Biochemist: The target is a late competence protein from Bacillaceae, and the binder is a nanobody.

The target's sequence is: MSSTTITPQEAELIAKQVKEQLILAQHVAIAHNRNVHIRVDQDTKEFRIRFAIGGDYLVVPFQHSSMLFERMTIFPNSIYFLPNGHPGVSGSFSLRIGDHKYQYTVYLGKGMVAYRKM

The starting nanobody's sequence is: QVQLQESGGGLVQPGGSLRLSCAASGFSLSDAGMSWVRQAPGEGREWVSYISSTGKNTYYADSVKGRFTIARDNVKNTLYLLMDSLKSDDTAVYYCARPLAIIVGSPSGDAVLVWGQGTQVTVSS

Structure prediction before any mutation:
């Protein structure tokens, strides 16, 4: 089935890292008292955490060439965090890594982010 | 195996120029964002520059902006750092790296997947 050369363990590590990057964006918004936006650029294969004005704070190159972010109710580029750390939107998106797929959900209350393997 | 090998370092006078090369093997540079990082004697590692896998995004530390240019040659699977207007403060071992993440403007260098062996650059009057 999988000819993509990625193991379930490798995919899970990448999936966890994406959750951690979203949580980090939330903490950056709090620490800097600024809105922080998520930008996934599938042309450059980068996940970026950026300030609305002033540009990129963190640049995370995709760690596997098979990574593909897909819209479910939102696409990641709709996600931002307010200075108090609360997200400005809620919804779900998915990430494919080879033959593996993960759903991420952003909840408005308390700024929670969760993911699960699909 | 995945490997990175730097070359092109040497001794140069202030105001001079050098081109560093980094040959990648075991993976295609066209699939990877890449960085240059340097370490001066007795100092921690300092991020210098980053280029995205497509070359569309480049970032430079303030200390080198306007003097250094990061470049890639996908045909040769090679990363470059073109260094102009060199100063004594640029003396360091220069490493290429495949980063896990880059904090723009305040590099930690800690999140790196693959390091090269380094090449010495010495700028002396």
């Amino acid at each position: 089935m999988s000819s993509t050369t990625i193991t379930p363990q490798e995919a899970e590590l990448i999936a966890k890292q994406v959750k951690e990057q979203l949580i980090l964006a939330q903490h950056v918004a709090i620490a800097h008292n600024r809105n922080v936006h998520i930008r996934v650029d599938q042309d450059t294969k980068e996940f970026r955490i950026r300030f609305a004005i002033g540009g990129d704070y963190l640049v995370v190159p995709f760690q596997h060439s098979s990574m593909l972010f897909e819209r479910m109710t939102i696409f990641p580029n709709s996600i931002y965090f307010l200075p108090n750390g609360h997200p400005g939107v809620s919804g779900s998106f998915s990430l494919r890594i080879g033959d593996h797929k993960y759903q991420y959900t952003v909840y408005l209350g308390k700024g929670m982010v969760a993911y699960r393997k699909m | 195996q995945v490997q990175l090998q730097e070359s092109g370092g040497g001794l140069v006078q202030p105001g001079g120029s050098l081109r560093l090369s980094c040959a990648a093997s075991g993976f295609s540079l066209s699939d990877a964002g890449m960085s240059w990082v340097r370490q001066a004697p007795g100092e921690g590692r300092e991020w210098v520059s980053y280029i995205s896998s497509t070359g569309k995004n480049t970032y430079y530390a303030d200390s080198v902006k306007g003097r250094f240019t990061i470049a890639r040659d996908n045909v040769k699977n090679t990363l470059y750092l073109l260094m102009d207007s060199l100063k004594s403060d640029d003396t360091a071992v220069y490493y290429c790296a495949r980063p896990l993440a880059i904090i723009v403007g305040s590099p930690s260098g800690d999140a790196v997947l693959v390091w090269g062996q380094g090449t010495q650059v010495t700028v002396s009057s």

Where is the site?

Structural biologist: It covers the target's strand residues Lys45, Glu46, Arg48 and Asp56 through Pro61, plus Asp43, Thr44, Gln63 and Ser65 in loops. Numbering runs sequentially along each chain, without an antibody scheme. All structures and binding changes here come from computational predictions of the interface, not from measurements.

Initially, the nanobody's CDR2 hydrogen-bonds through Tyr50 and Asn57 to target Glu46, and through Tyr59 to target Asp56. In CDR3, Ile102 and Val104 pair their backbones with target Val59 and Tyr57. Each variant is compared with its parent, the best design so far.

Biochemist: What does I102R do in CDR3?

Structural biologist: It is expected to hurt. Arginine keeps the backbone hydrogen bond to target Val59 but loses isoleucine's packing there, probably because a charged side chain suits valine poorly. The binder's Tyr50, Tyr59 and Ile103 also lose packing against target Val59, Asp56 and Tyr57, respectively.

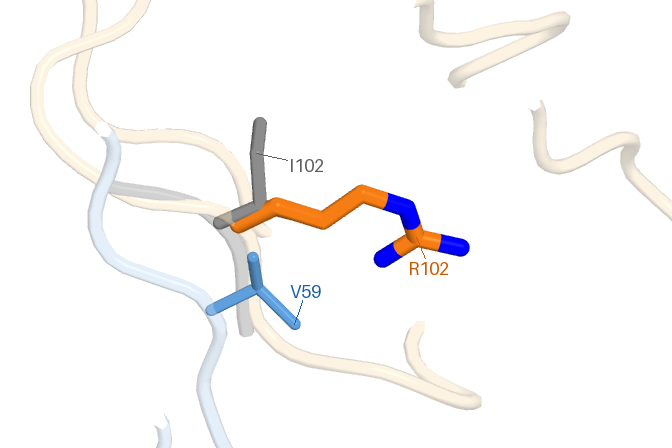
I102R beside target Val59, with the old side chain gray, the new one orange and the target blue. The close-ups each come from a single predicted structure, whose polar contacts are dashed; a bond that most other predictions lack is treated as absent in the text.

Biochemist: And P99S, in the same loop?

Structural biologist: That variant ranks far lower. Pro99 only grazes target Pro61 and Gln63, yet with serine the nanobody cannot be placed reliably. Proline restricts the backbone, so its role may be to hold CDR3 in shape.

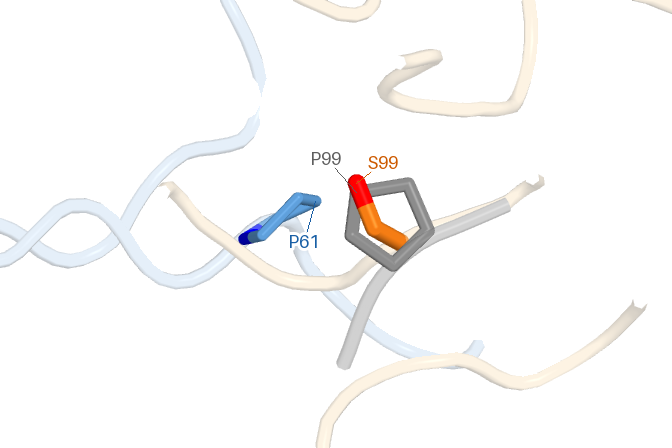
P99S laid onto the parent's pose, with target Pro61.

Biochemist: What about A101F?

Structural biologist: The modelled interface improves, and this becomes the parent. Ala101 in CDR3 merely brushes the target strand from Leu58 to Pro61, whereas phenylalanine rests against Leu58 and Val60. The ring plausibly covers hydrophobic surface that a methyl group can hardly reach.

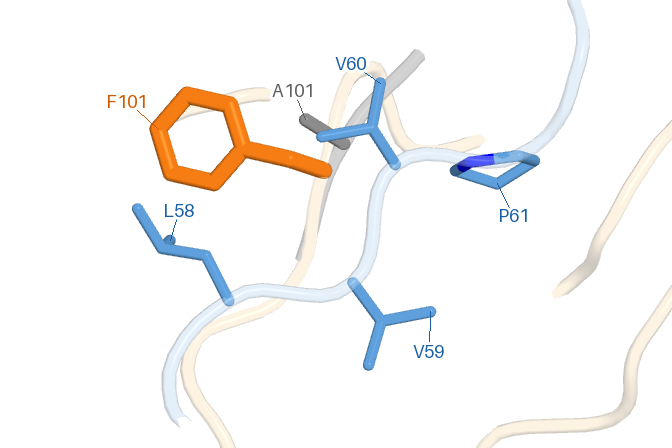
A101F with target Leu58, Val59, Val60 and Pro61.

Biochemist: With Phe101 in place, how does I102R fare?

Structural biologist: It is predicted to be very damaging. Again the backbone bond to target Val59 survives while the packing goes. In CDR2, Tyr50 and Asn57 stop packing against target Glu46, and Tyr59 loses its hydrogen bond to target Asp56.

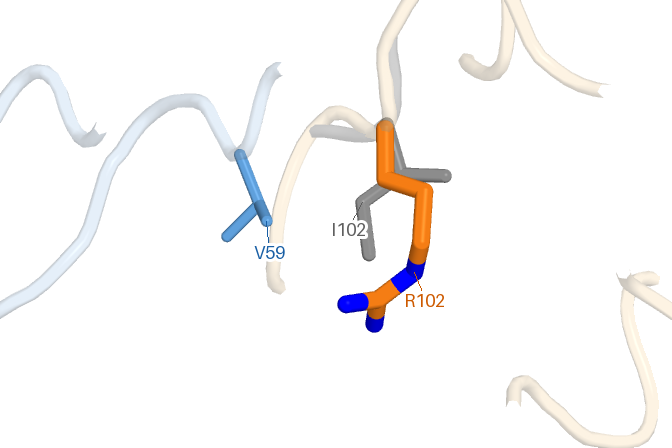
I102R in the Phe101 parent, with target Val59.

Biochemist: What happens with G33L in CDR1?

Structural biologist: The modelled interface deteriorates sharply. Gly33 sits just within reach of target Pro61, and the leucine variant has no dependable binding arrangement. The space there may be too small for leucine.

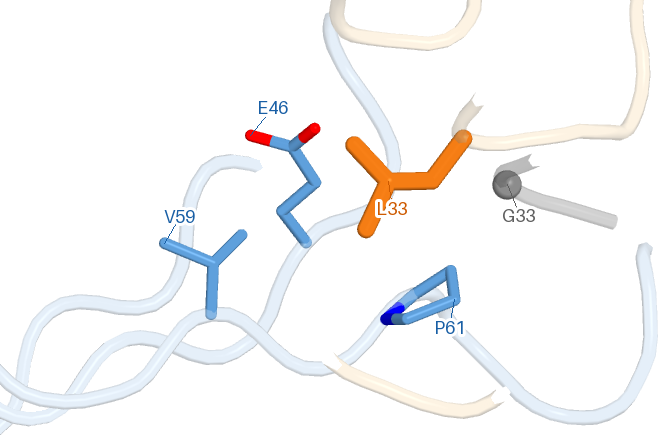
G33L with target Glu46, Val59 and Pro61.

Biochemist: And nearby D31K?

Structural biologist: It is expected to be a weaker binder. In the parent, Asp31 hydrogen-bonds to both the backbone and side chain of target Ser65. Lysine's side chain cannot accept hydrogen bonds and hardly meets that serine, which may explain the result. The binder's Ser52 also loses packing with target Glu46, and its Thr54 loses contacts with target Asp43 and Thr44.

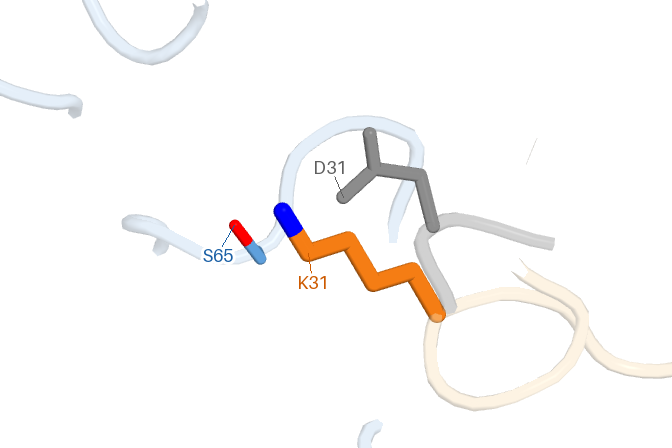
D31K with target Ser65.

Biochemist: How does I102A compare?

Structural biologist: It ranks far below the parent, with no trustworthy placement on the target. Alanine could still make a backbone hydrogen bond, so I infer that isoleucine's side chain, lying against target Val59, helps anchor the loop.

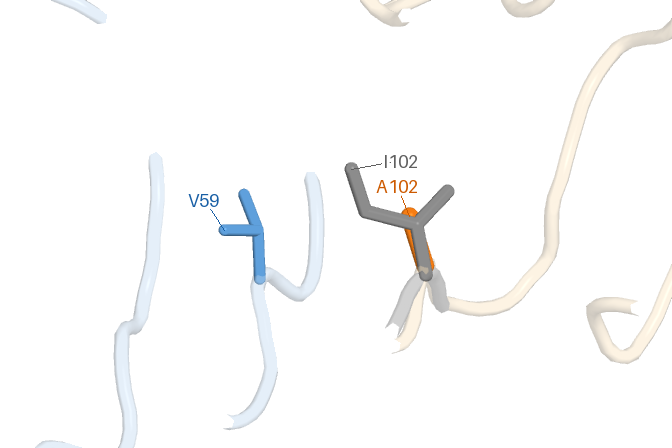
I102A with target Val59.

Biochemist: What about an aromatic residue there, I102Y?

Structural biologist: That is expected to hurt badly. Tyrosine retains both the backbone bond and the packing with target Val59, and only the binder's Ser52 loses packing, against target Glu46. These contacts don't explain so large a drop, though a flat ring may fit less well than isoleucine.

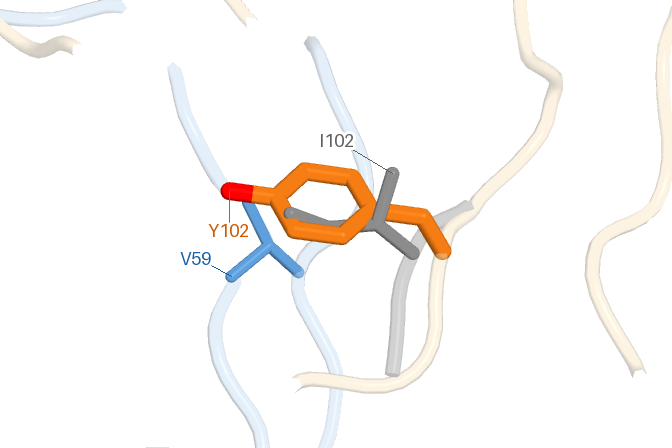
I102Y with target Val59.

Biochemist: And I103W, one position along?

Structural biologist: The substitution is predicted to be damaging. Ile103 lies against target Tyr57 and Leu58, while tryptophan keeps only Leu58. The larger, rigid ring apparently cannot settle against both.

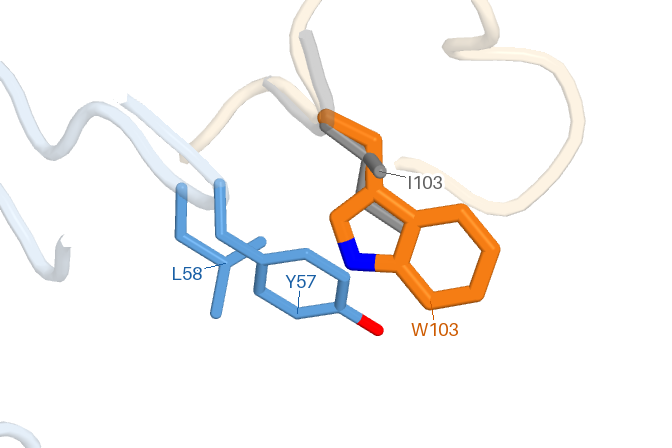
I103W with target Tyr57 and Leu58.

Biochemist: What does V104W do?

Structural biologist: It is expected to give a much weaker binder. Like valine, tryptophan contacts target Asp56 and pairs its backbone with target Tyr57. Elsewhere, binder Leu100 gains packing with target Gln63, but binder Asn57 and Ile102 lose theirs with target Glu46 and Val59, respectively. The added bulk may shift how the nanobody sits.

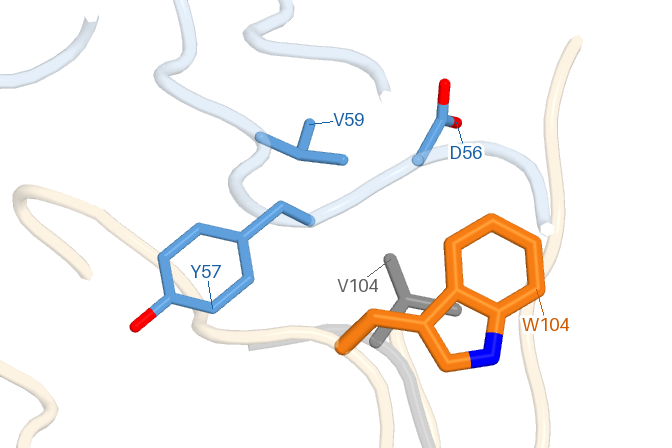
V104W with target Asp56, Tyr57 and Val59.

Biochemist: Turning to CDR2, how does Y50V fare?

Structural biologist: It ranks much lower. Tyr50 hydrogen-bonds to target Glu46 and nestles against Glu46, Val59 and Pro61. With valine, the predicted placement becomes uncertain, presumably because valine has neither the hydroxyl nor the reach to span this partly polar, partly hydrophobic patch.

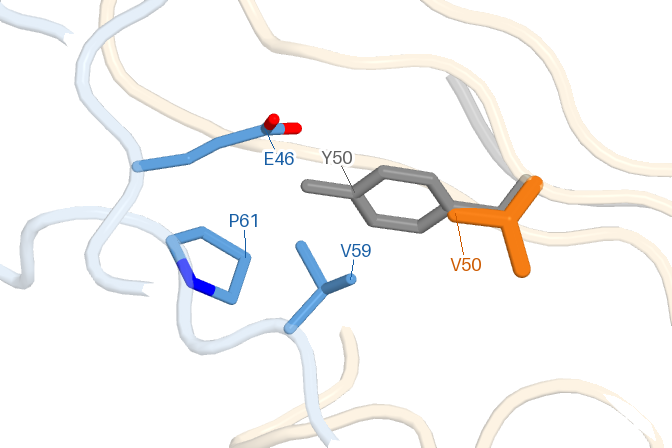
Y50V with target Glu46, Val59 and Pro61.

Biochemist: What about I102M?

Structural biologist: The modelled interface deteriorates. Methionine preserves the backbone bond and packing with target Val59, so the contacts offer no clear cause. Perhaps its flexible chain fits less snugly than branched isoleucine.

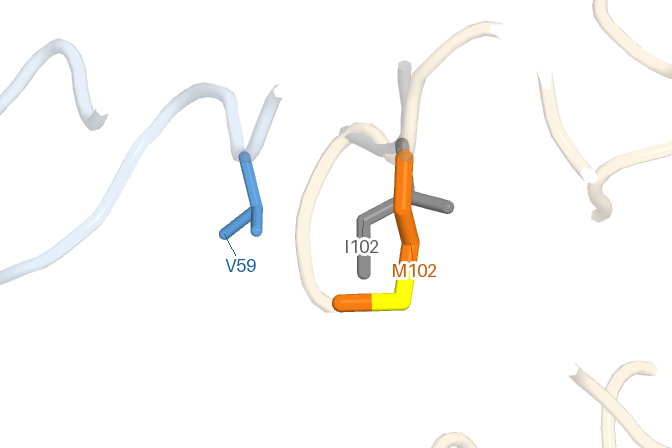
I102M with target Val59.

Biochemist: And D110V, further along CDR3?

Structural biologist: It is predicted to be advantageous, and Val110 joins Phe101 in the parent. Neither aspartate nor valine makes a consistent target contact here. Binder Asp31 gains packing with target Ser65, while binder Thr54 loses its hydrogen bond to the backbone of target Asp43. That exchange doesn't obviously explain the gain, which could arise indirectly through the loop's shape or charge.

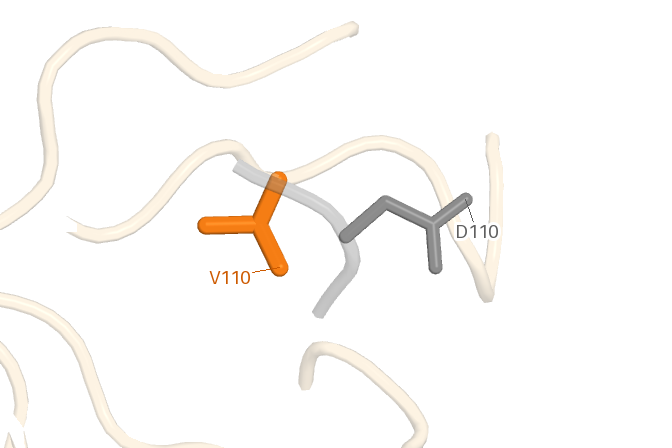
D110V, with no target residue close enough to be drawn.

Biochemist: What happens with S52R in CDR2?

Structural biologist: This variant ranks far lower. Ser52 only skims target Thr44 and Glu46, whereas arginine presses against both and forms a salt bridge with Glu46. Binder Ser53 and Leu100 also gain contacts, with target Thr44 and Gln63. However, the new positive charge lies near target Arg48, and binder Asn57 loses its hydrogen bond to target Glu46. Repulsion and that lost bond may outweigh the additions.

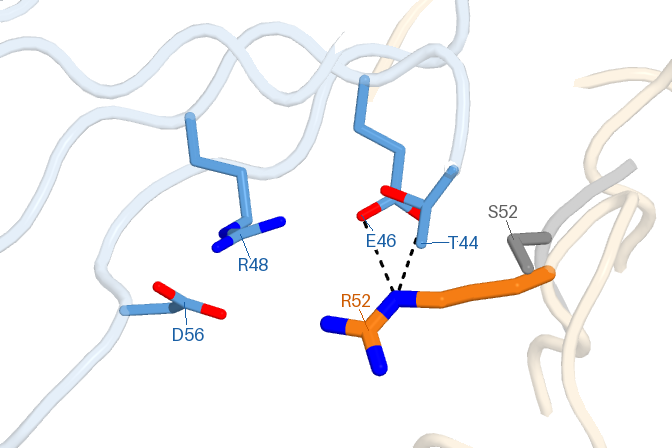
S52R with target Thr44, Glu46, Arg48 and Asp56.

Biochemist: How does I102W do?

Structural biologist: It is predicted to be severely damaging. Tryptophan keeps the backbone bond and packing with target Val59, but the binder's Tyr50 and Tyr59 both lose their packing against that valine, and Tyr59 also against target Asp56. The large ring seems to crowd out neighbours that share the patch.

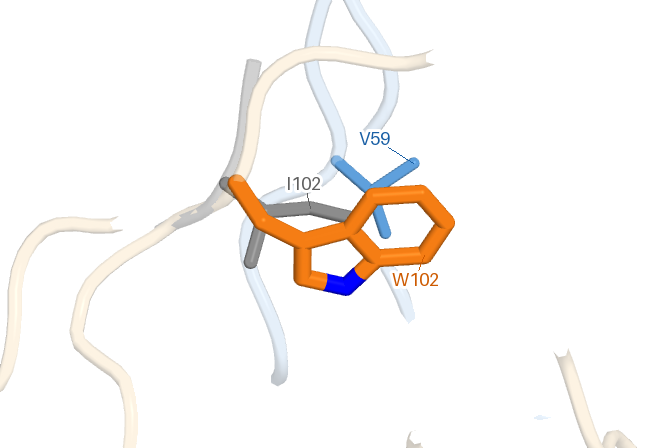
I102W with target Val59.

Biochemist: And G33A?

Structural biologist: It is expected to help, so Ala33 is carried forward. Glycine's glancing contact with target Pro61 becomes proper packing. Taken with the leucine variant, this suggests a small gap with room for a methyl group but not a bulky side chain.

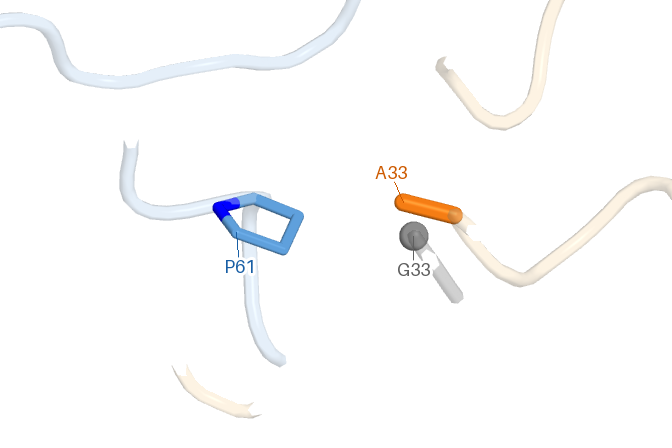
G33A with target Pro61.

Biochemist: What does I102R do in this parent?

Structural biologist: The variant is expected to be a far weaker binder. Arginine again keeps the backbone bond to target Val59 without the packing. Binder Tyr59 switches its hydrogen bond from target Asp56 to Arg48, and binder Tyr50 loses packing with target Val59 and Pro61. The apparent mismatch with this hydrophobic patch persists despite the other substitutions.

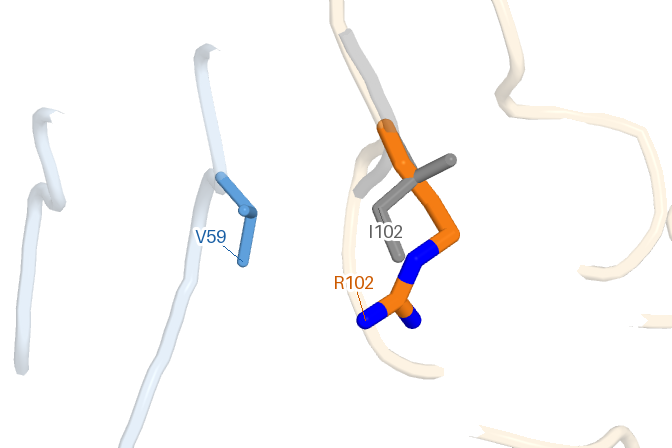
I102R in the Ala33, Phe101 and Val110 parent, with target Val59.

Biochemist: Which design is best overall?

Structural biologist: The one combining G33A, A101F and D110V. It ranks far higher than the start, and its interface is predicted with confidence.

Its sequence is: QVQLQESGGGLVQPGGSLRLSCAASGFSLSDAAMSWVRQAPGEGREWVSYISSTGKNTYYADSVKGRFTIARDNVKNTLYLLMDSLKSDDTAVYYCARPLFIIVGSPSGVAVLVWGQGTQVTVSS

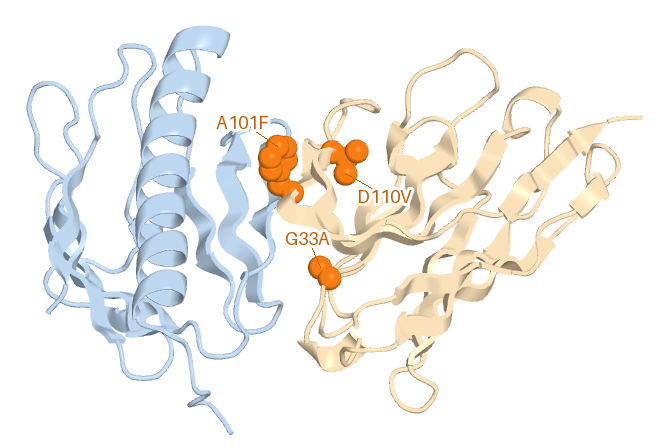
The whole final complex, with the target pale blue, the binder pale orange and the side chains from G33A, A101F and D110V as orange spheres.

Biochemist: So what does this target want from a binder?

Structural biologist: The predictions favor a CDR3 that pairs its backbone with target Tyr57 and Val59 and covers that strand with well-fitted hydrophobic side chains. That means an aromatic Phe101 against target Leu58 and Val60, followed by compact, branched Ile102, Ile103 and Val104. In CDR2, they favor Tyr50 and Tyr59, which combine packing with hydrogen bonds to target Glu46 and Asp56, supported by polar Asn57 and Thr54. Small Ala33 suits target Pro61. The binder's Asp31 is preferred to lysine, and its Pro99 and Val110 may contribute indirectly.

They disfavor shrinking the binder's Tyr50, leucine at 33, tryptophan at 103 or 104, and arginine at 52, close to target Arg48. At binder position 102, isoleucine ranks above every alternative tried, whether smaller, more flexible, aromatic or charged.